# Mutations in a minibinder against a STAS/SEC14 domain-containing protein

Target, a STAS/SEC14 domain-containing protein: MARSRVTLSIDNTTKIMTIRYIGELGGEDVNNTMMLQLLDIPDAWTYDSIIDMRRFDGTIMTTEIEDLATRWNGLAQGRDAGAFTAIISDDALVRARLSITQGLFPARTLANFNTLDEGLAWLHARRGEVAHTPNSDLTV

Starting binder: MEEEEEEEEEEEEYEYLYSYASQKEVLKKIARDLKRLLKSKDGSSKSRRKAIQMLERAQVMLELQEKGPGKSPDFIEVFKQFIKSYRKLMKK

The two are predicted to dock like this:
């Protein structure tokens, strides 16, 4: 019946949390549901994250990204410095807006991938494997 | 015959979209048309949901033109697909 939801799962072994947006959701509902779950996680800012939007049928307005950023940055208070977030979506609008989104989360590094496997590979490459592409920090 | 008319119409729209300055005006016009469609309450629930979604995407694209890379390949890709979807929605 109600198929729209935001889910959060944690892999404590890898220190990756996966947040999935599913169905037709407004950005306000996404933010409220996500932040409620994040508040329950001790040291949530220490995790890298996957934002999986592959099953998402809604549109997040820029003001809603700004709202999420305000609430998250208030929670993390910079303690998420150096964390990585992989956004999984083949929606070119997500890709076109990425630089604006990155600016709203200054402590983290955001990247967009079409597939979950690419996002996971990117996260694992950052975590103690030898980096073979040192120019990935063009944002600095 | 009908394919020839569609191909010419598509090329004319493509030329219209070529100008960076016209992209903003095209998006504004489409947003007004979608708002008018939603006020009329004609059409199916699916058509109205698509119109709402397209309005939201148009708003994001207008913001990208104001704040960011309105000329980027990613924006151009979004804009082209948006125009195709709009034409499909407004086709009787």
């Amino acid at each position: 019946m109600a198929r729209s939801r935001v889910t959060l799962s944690i892999d404590n072994t890898t220190k990756i949390m996966t947040i999935r947006y599913i169905g037709e959701l407004g950005g306000e509902d996404v933010n409220n549901t996500m932040m409620l779950q994040l508040l329950d996680i001790p040291d949530a800012w220490t995790y890298d994250s996957i934002i999986d939007m592959r099953r998402f049928d809604g549109t997040i307005m820029t003001t809603e990204i700004e709202d999420l950023a305000t609430r998250w940055n208030g929670l993390a208070q910079g303690r998420d410095a150096g964390a990585f977030t992989a956004i999984i979506s083949d929606d070119a609008l997500v890709r076109a807006r990425l630089s604006i989104t990155q600016g709203l989360f200054p402590a983290r590094t955001l990247a967009n991938f079409n597939t979950l496997d690419e996002g996971l590979a990117w996260l694992h490459a950052r975590r103690g494997e030898v980096a073979h592409t040192p120019n990935s920090d063009l944002t600095v | 015959m009908e394919e020839e008319e569609e191909e010419e119409e598509e090329e004319e729209e493509y030329e219209y979209l070529y100008s960076y300055a016209s992209q903003k005006e095209v998006l504004k016009k489409i947003a007004r048309d979608l708002k008018r469609l939603l006020k009329s309450k004609d059409g199916s629930s699916k058509s109205r949901r698509k119109a709402i979604q397209m309005l939201e995407r148009a708003q994001v694209m207008l913001e990208l033109q104001e704040k960011g890379p309105g000329k980027s390949p990613d924006f151009i890709e979004v804009f082209k697909q948006f125009i195709k979807s709009y034409r499909k929605l407004m086709k009787k």

All structures and binding effects described here are computed predictions, and none has been measured.

## Charged side chains on binder helices 3 and 4

With R57->Y in the binder, the predicted complex seems far more loosely bound than that of the starting design, the first running best. R57, on helix 3, forms a salt bridge with target D91 and lies against target L93, whereas the tyrosine design cannot be placed reliably on the target. Arginine can serve an acid with its charged tip and a leucine with its aliphatic stem, and tyrosine probably falls short because it has neither that charge nor that flexibility.

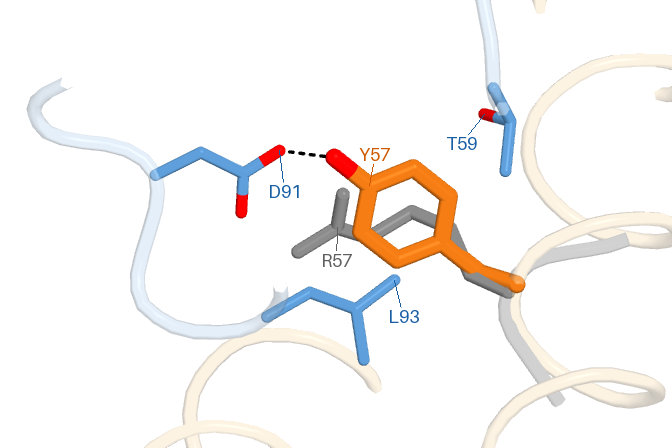
Binder R57->Y near target T59, D91 and L93, with the old side chain in gray, the new one in orange and target residues in blue. The close-ups each come from a single predicted structure, whose polar contacts are dashed; the discussion ignores those that don't recur across predictions.

Relative to the running best, E63->R/E77->L is predicted to bind much worse. Binder E63, on helix 3, hydrogen-bonds to target T62, while E77, on helix 4, rests against target A92 and pairs with target R95. No dependable binding mode emerges for the new design. Reversing one charge and removing the other could disrupt both polar contacts, but the two effects cannot be separated.

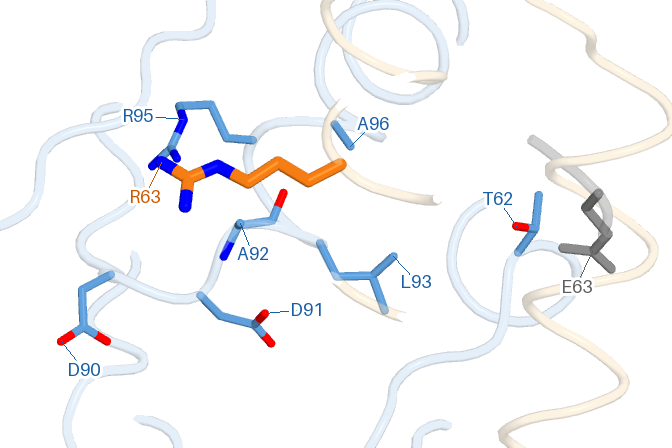
Binder E63->R, overlaid on the earlier design's pose, with target T62 and D90 to L93 among the residues drawn.

Predicted engagement of the target by the E63->L/E77->I design wanes sharply, and its position on the target is again uncertain. Neither hydrophobic side chain can reproduce the glutamates' bonds to target T62 and R95. Since no positive charge is introduced this time, losing the acids may be enough to explain both results, although either position could be responsible.

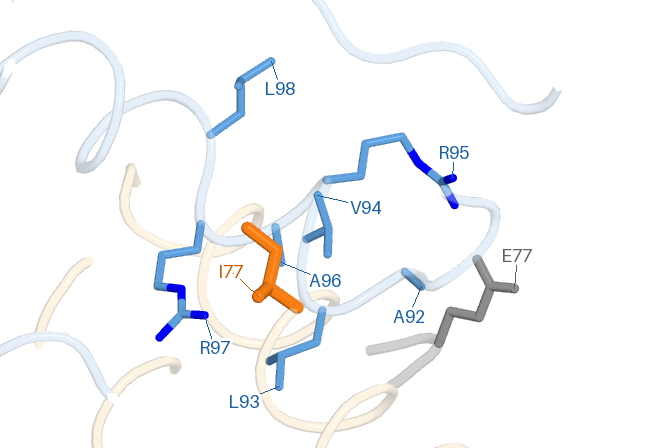
Binder E77->I, overlaid on the earlier design's pose, beside target A92 to L98.

## Contacts around target T59 and the L93 helix

After Q53->D/V78->I, modelled binding of the target deteriorates greatly. On binder helix 3, Q53 hydrogen-bonds to the backbone of target D57, and the shorter aspartate bonds instead to the backbone and side chain of target T59. On helix 4, I78 touches target A92 and L93 just as valine does. Elsewhere, binder D74 loses contact with target A96, and binder E77 loses its salt bridge with target R95. The larger isoleucine may nudge helix 4 away, or the new acid may sit poorly near target D57. Either way, the new hydrogen bonds do not compensate.

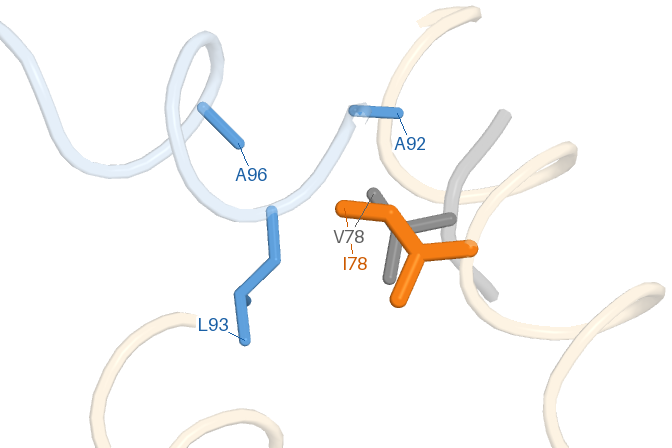
Binder V78->I facing target A92, L93 and A96.

With L64->F, the computed complex seems much more loosely bound. L64, on binder helix 3, lies along target R97, and the phenylalanine design has no well-defined placement. Aromatic rings often stack favorably with arginine, but this site may lack room for a rigid ring in place of leucine.

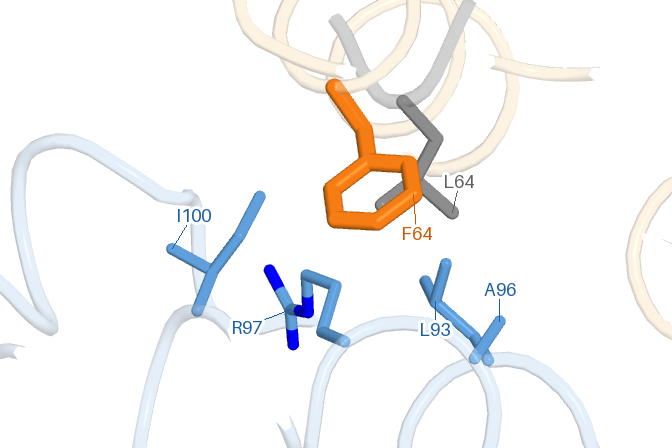
Binder L64->F near target L93, A96, R97 and I100.

Relative to the running best, R57->F is expected to bind far worse, with no trustworthy model of the complex. Phenylalanine could in principle cover target L93, but it cannot replace the salt bridge with target D91. Together with the tyrosine result, this suggests that a ring, with or without a hydroxyl, is a poor substitute for arginine here.

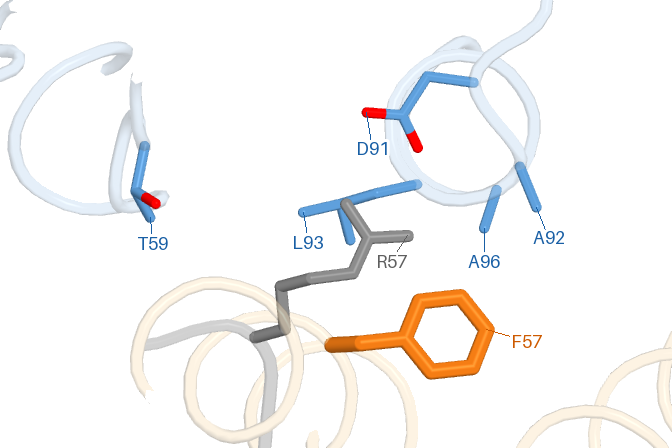
Binder R57->F with target T59, D91, A92, L93 and A96.

## Binder position 56 and the face of helix 4

Modelled engagement of the target by the E56->D/F75->Y design drops steeply. Binder E56, on helix 3, lies across target T59 and M61, while F75, on helix 4, only grazes target A96. The new design finds no reliable position. Aspartate keeps the charge but is one methylene shorter, which may cost the contact with M61, though the added hydroxyl at position 75 could also contribute.

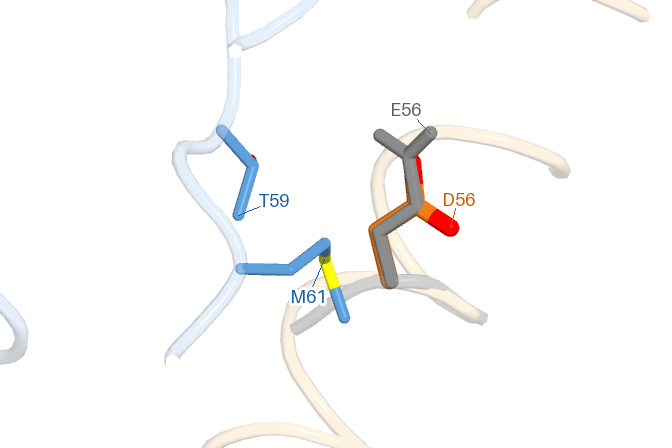
Binder E56->D beside target T59 and M61.

After E56->W alone, predicted binding deteriorates severely, and the binder's placement becomes unclear. Tryptophan offers much more nonpolar surface than glutamate, but as a broad, rigid ring system. The site over target T59 and M61 appears to suit a slender side chain better.

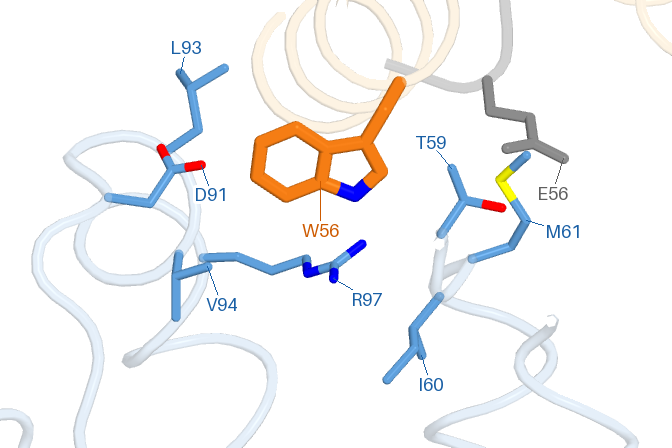
Binder E56->W with target T59, M61, L93 and R97 among the residues drawn.

With E56->D/V78->I, the modelled complex seems far more loosely bound. No arrangement is reliable enough to show whether binder position 56 still reaches target T59 and M61, or position 78 target A92 and L93. Each mutation has now appeared in two poorly performing pairs, which casts suspicion on both without isolating either.

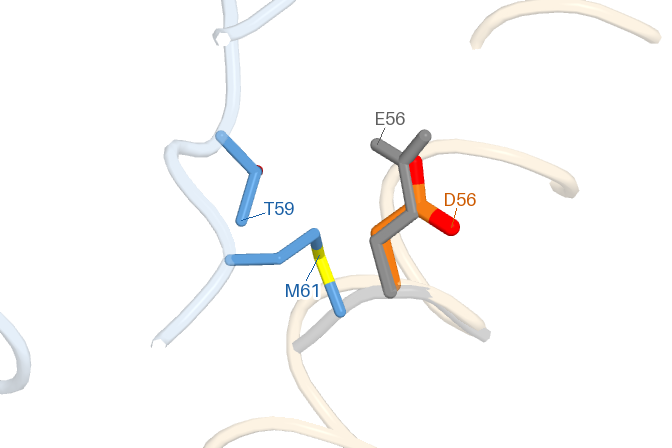
Binder E56->D, from the design that also carries V78->I, next to target T59 and M61.

Relative to the running best, F75->L is predicted to bind much worse and yields no credible docked structure. The marginal contact between binder F75 and target A96 does not explain so large an effect. The ring may instead support the binder's own fold and help position helix 4, which would also be compatible with the result for the design containing F75->Y.

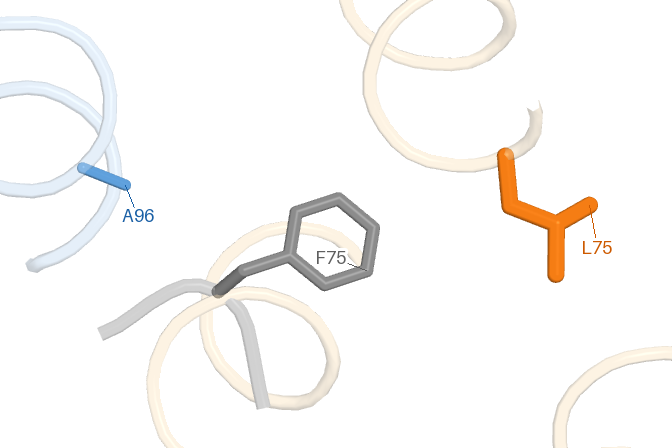
Binder F75->L, overlaid on the earlier design's pose, near target A96.

Computed engagement of the target by the E56->I design wanes, though less steeply than with tryptophan. Isoleucine keeps the contact with target T59 but loses target M61, and the salt bridge between binder E77 and target R95 also disappears. Isoleucine branches close to the backbone and extends less far than glutamate, so reach may matter more than hydrophobicity at this position.

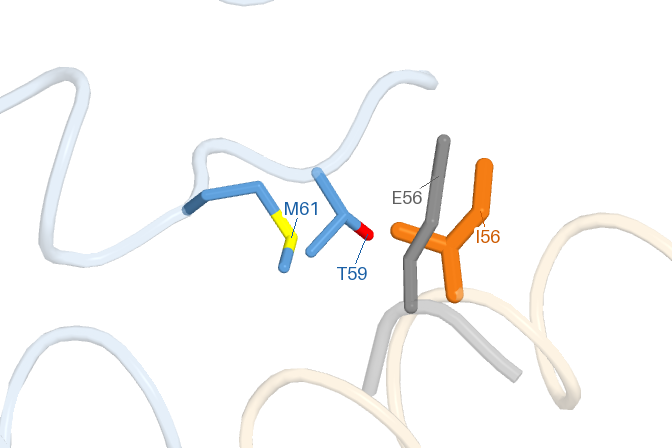
Binder E56->I with target T59 and M61.

After D74->F, expected binding of the target deteriorates greatly. D74, on binder helix 4, nestles against target R95 and A96 and forms a salt bridge with R95. The phenylalanine design has no settled position on the target. A likely reason is that the mutation removes the arginine's charge partner and puts a bulky ring where a small side chain fits.

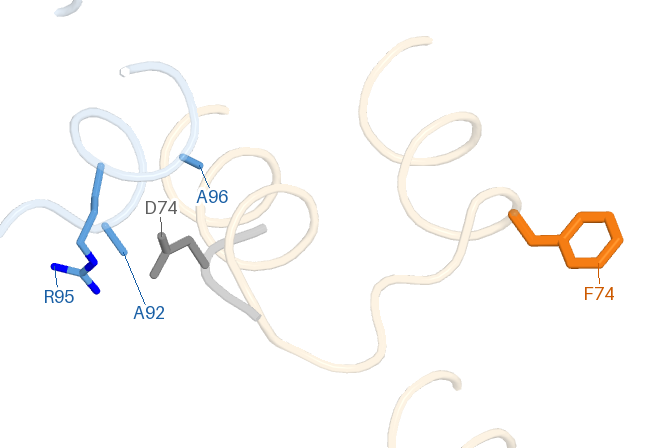
Binder D74->F, overlaid on the earlier design's pose, near target A92, R95 and A96.

## The M61, L93 and R97 patch and its surroundings

With V60->I, the predicted complex seems more tightly bound. Both side chains, on binder helix 3, touch target M61, L93 and R97, and binder E56 now also hydrogen-bonds to target T59. Isoleucine keeps the branched shape of valine and adds one carbon, so it probably fills the space among the same neighbors more completely. This design becomes the running best, and V60->I is carried forward.

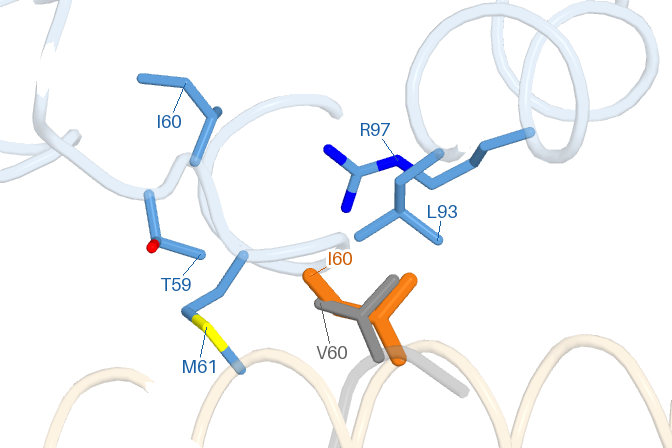
Binder V60->I with target T59, I60, M61, L93 and R97.

Relative to this running best, Q53->M/I60->M is expected to bind far worse, and its binding mode is unresolved. Methionine at binder position 53 cannot donate glutamine's hydrogen bond to the backbone of target D57. At binder position 60, it replaces a compact side chain with a longer, more flexible one that may fit less well among target M61, L93 and R97. Either mutation could account for the loss.

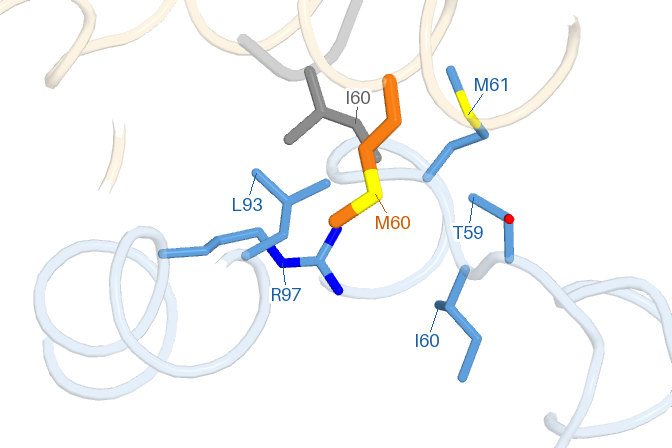
Binder I60->M with target T59, I60, M61, L93 and R97.

Predicted engagement of the target by the E56->N/R57->P design falls off sharply. Binder N56 still touches target T59, but it loses the hydrogen bond to that residue and no longer reaches target M61. Binder P57 gives up the salt bridge with target D91 and only brushes target L93, and binder L64 loses a contact with target A96. Proline also lacks the backbone NH that a helix relies on and may distort helix 3. The losses agree with earlier results at both positions, but their shares are unknown.

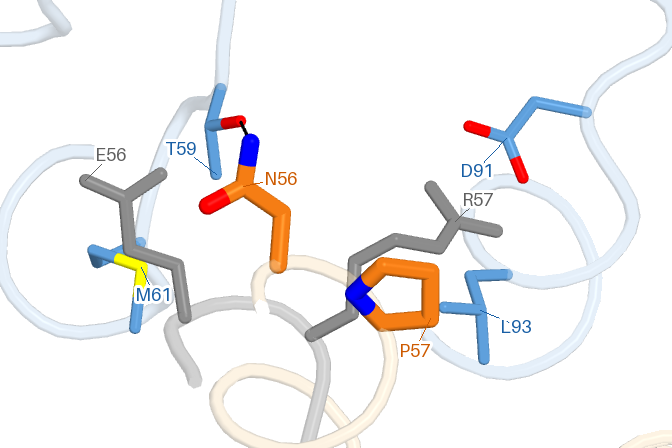
Binder E56->N/R57->P with target T59, M61, D91 and L93.

After E56->K/V78->A, modelled binding of the target improves. Binder K56 spans target T59 and M61 as glutamate does, though without the hydrogen bond, and the smaller A78 still touches target A92 and L93. Binder Q53 gains a contact with target G58 and hydrogen bonds to the backbone and side chain of target T59. Binder E77 loses its salt bridge with target R95, so that pairing appears dispensable in this setting.

Lysine retains a long, unbranched stem despite the opposite charge, and alanine may let helix 4 settle more comfortably against the target. Neither mutation is tested alone, so the credit belongs to the pair. Both are carried forward with V60->I in the new running best.

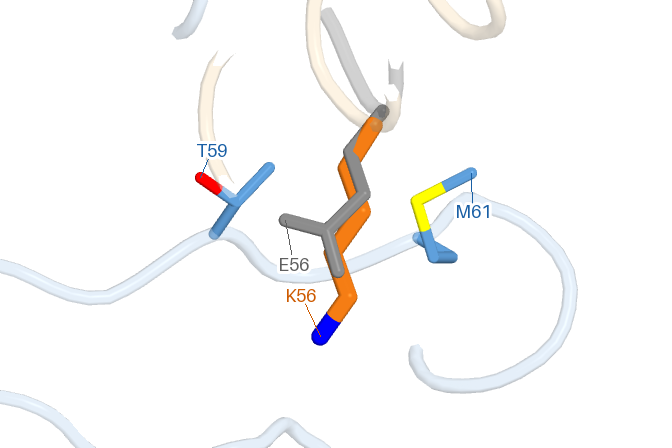
Binder E56->K beside target T59 and M61.

With K67->R/D74->S, the computed complex seems much more loosely bound. In the running best, K67 on binder helix 3 only skims target I100, and arginine makes fuller contact there. S74, however, has no consistent contact with the target, giving up the salt bridge with R95 and the close fit against R95 and A96. Given the result for D74->F, losing the aspartate is the likelier cause, although K67->R is not tested separately.

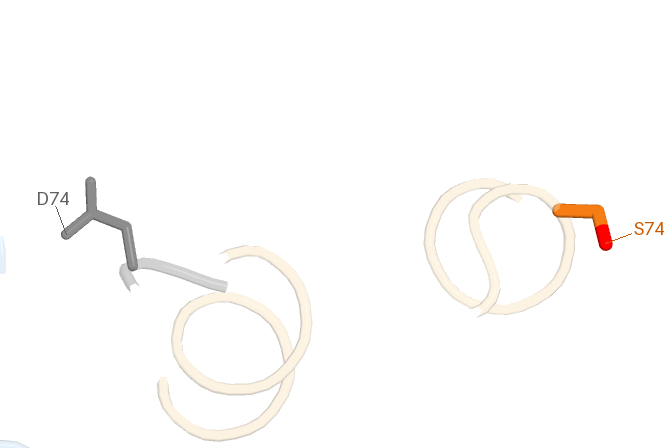
Binder D74->S, with the old binder overlaid on the new pose and no target residue close enough to be drawn.

## The interface as a whole

The best design overall carries E56->K/V60->I/V78->A. It is predicted to bind far better than the starting design, and its interface is modelled with confidence.

Final binder: MEEEEEEEEEEEEYEYLYSYASQKEVLKKIARDLKRLLKSKDGSSKSRRKAIQMLKRAQIMLELQEKGPGKSPDFIEAFKQFIKSYRKLMKK

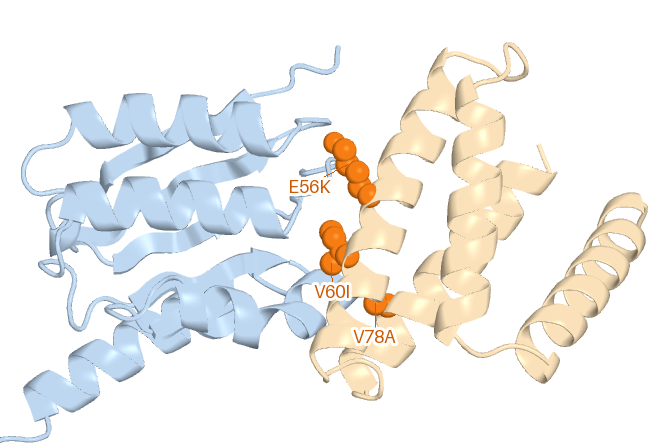
The whole final complex, with the target in pale blue, the binder in pale orange and the side chains that differ from the start as orange spheres.

The predictions favor a closely fitted aliphatic center on binder helix 3. Isoleucine at position 60, against target M61, L93 and R97, is the one improvement traceable to a single mutation, and leucine is preferred to phenylalanine at position 64, beside target A96 and R97. Position 56 appears to need a long, unbranched side chain that spans target T59 and M61, with either charge tolerated. On helix 4, a small residue at position 78 seems to suit target A92 and L93, although that evidence comes only from paired mutations.

Around this center, the predictions favor keeping the salt bridges from binder R57 to target D91 and from binder D74 to target R95. In the final model, binder Q53 and E63 also hydrogen-bond to target T59 and T62, binder R49 pairs with target E24, and binder E77 rests against target A92, though none of these is tested alone. Binder F75 is worth retaining despite its slight contact. The changes to avoid, on these predictions, are aromatic rings at binder positions 56, 57, 64 and 74, short or branched side chains at 56, and probably proline within helix 3.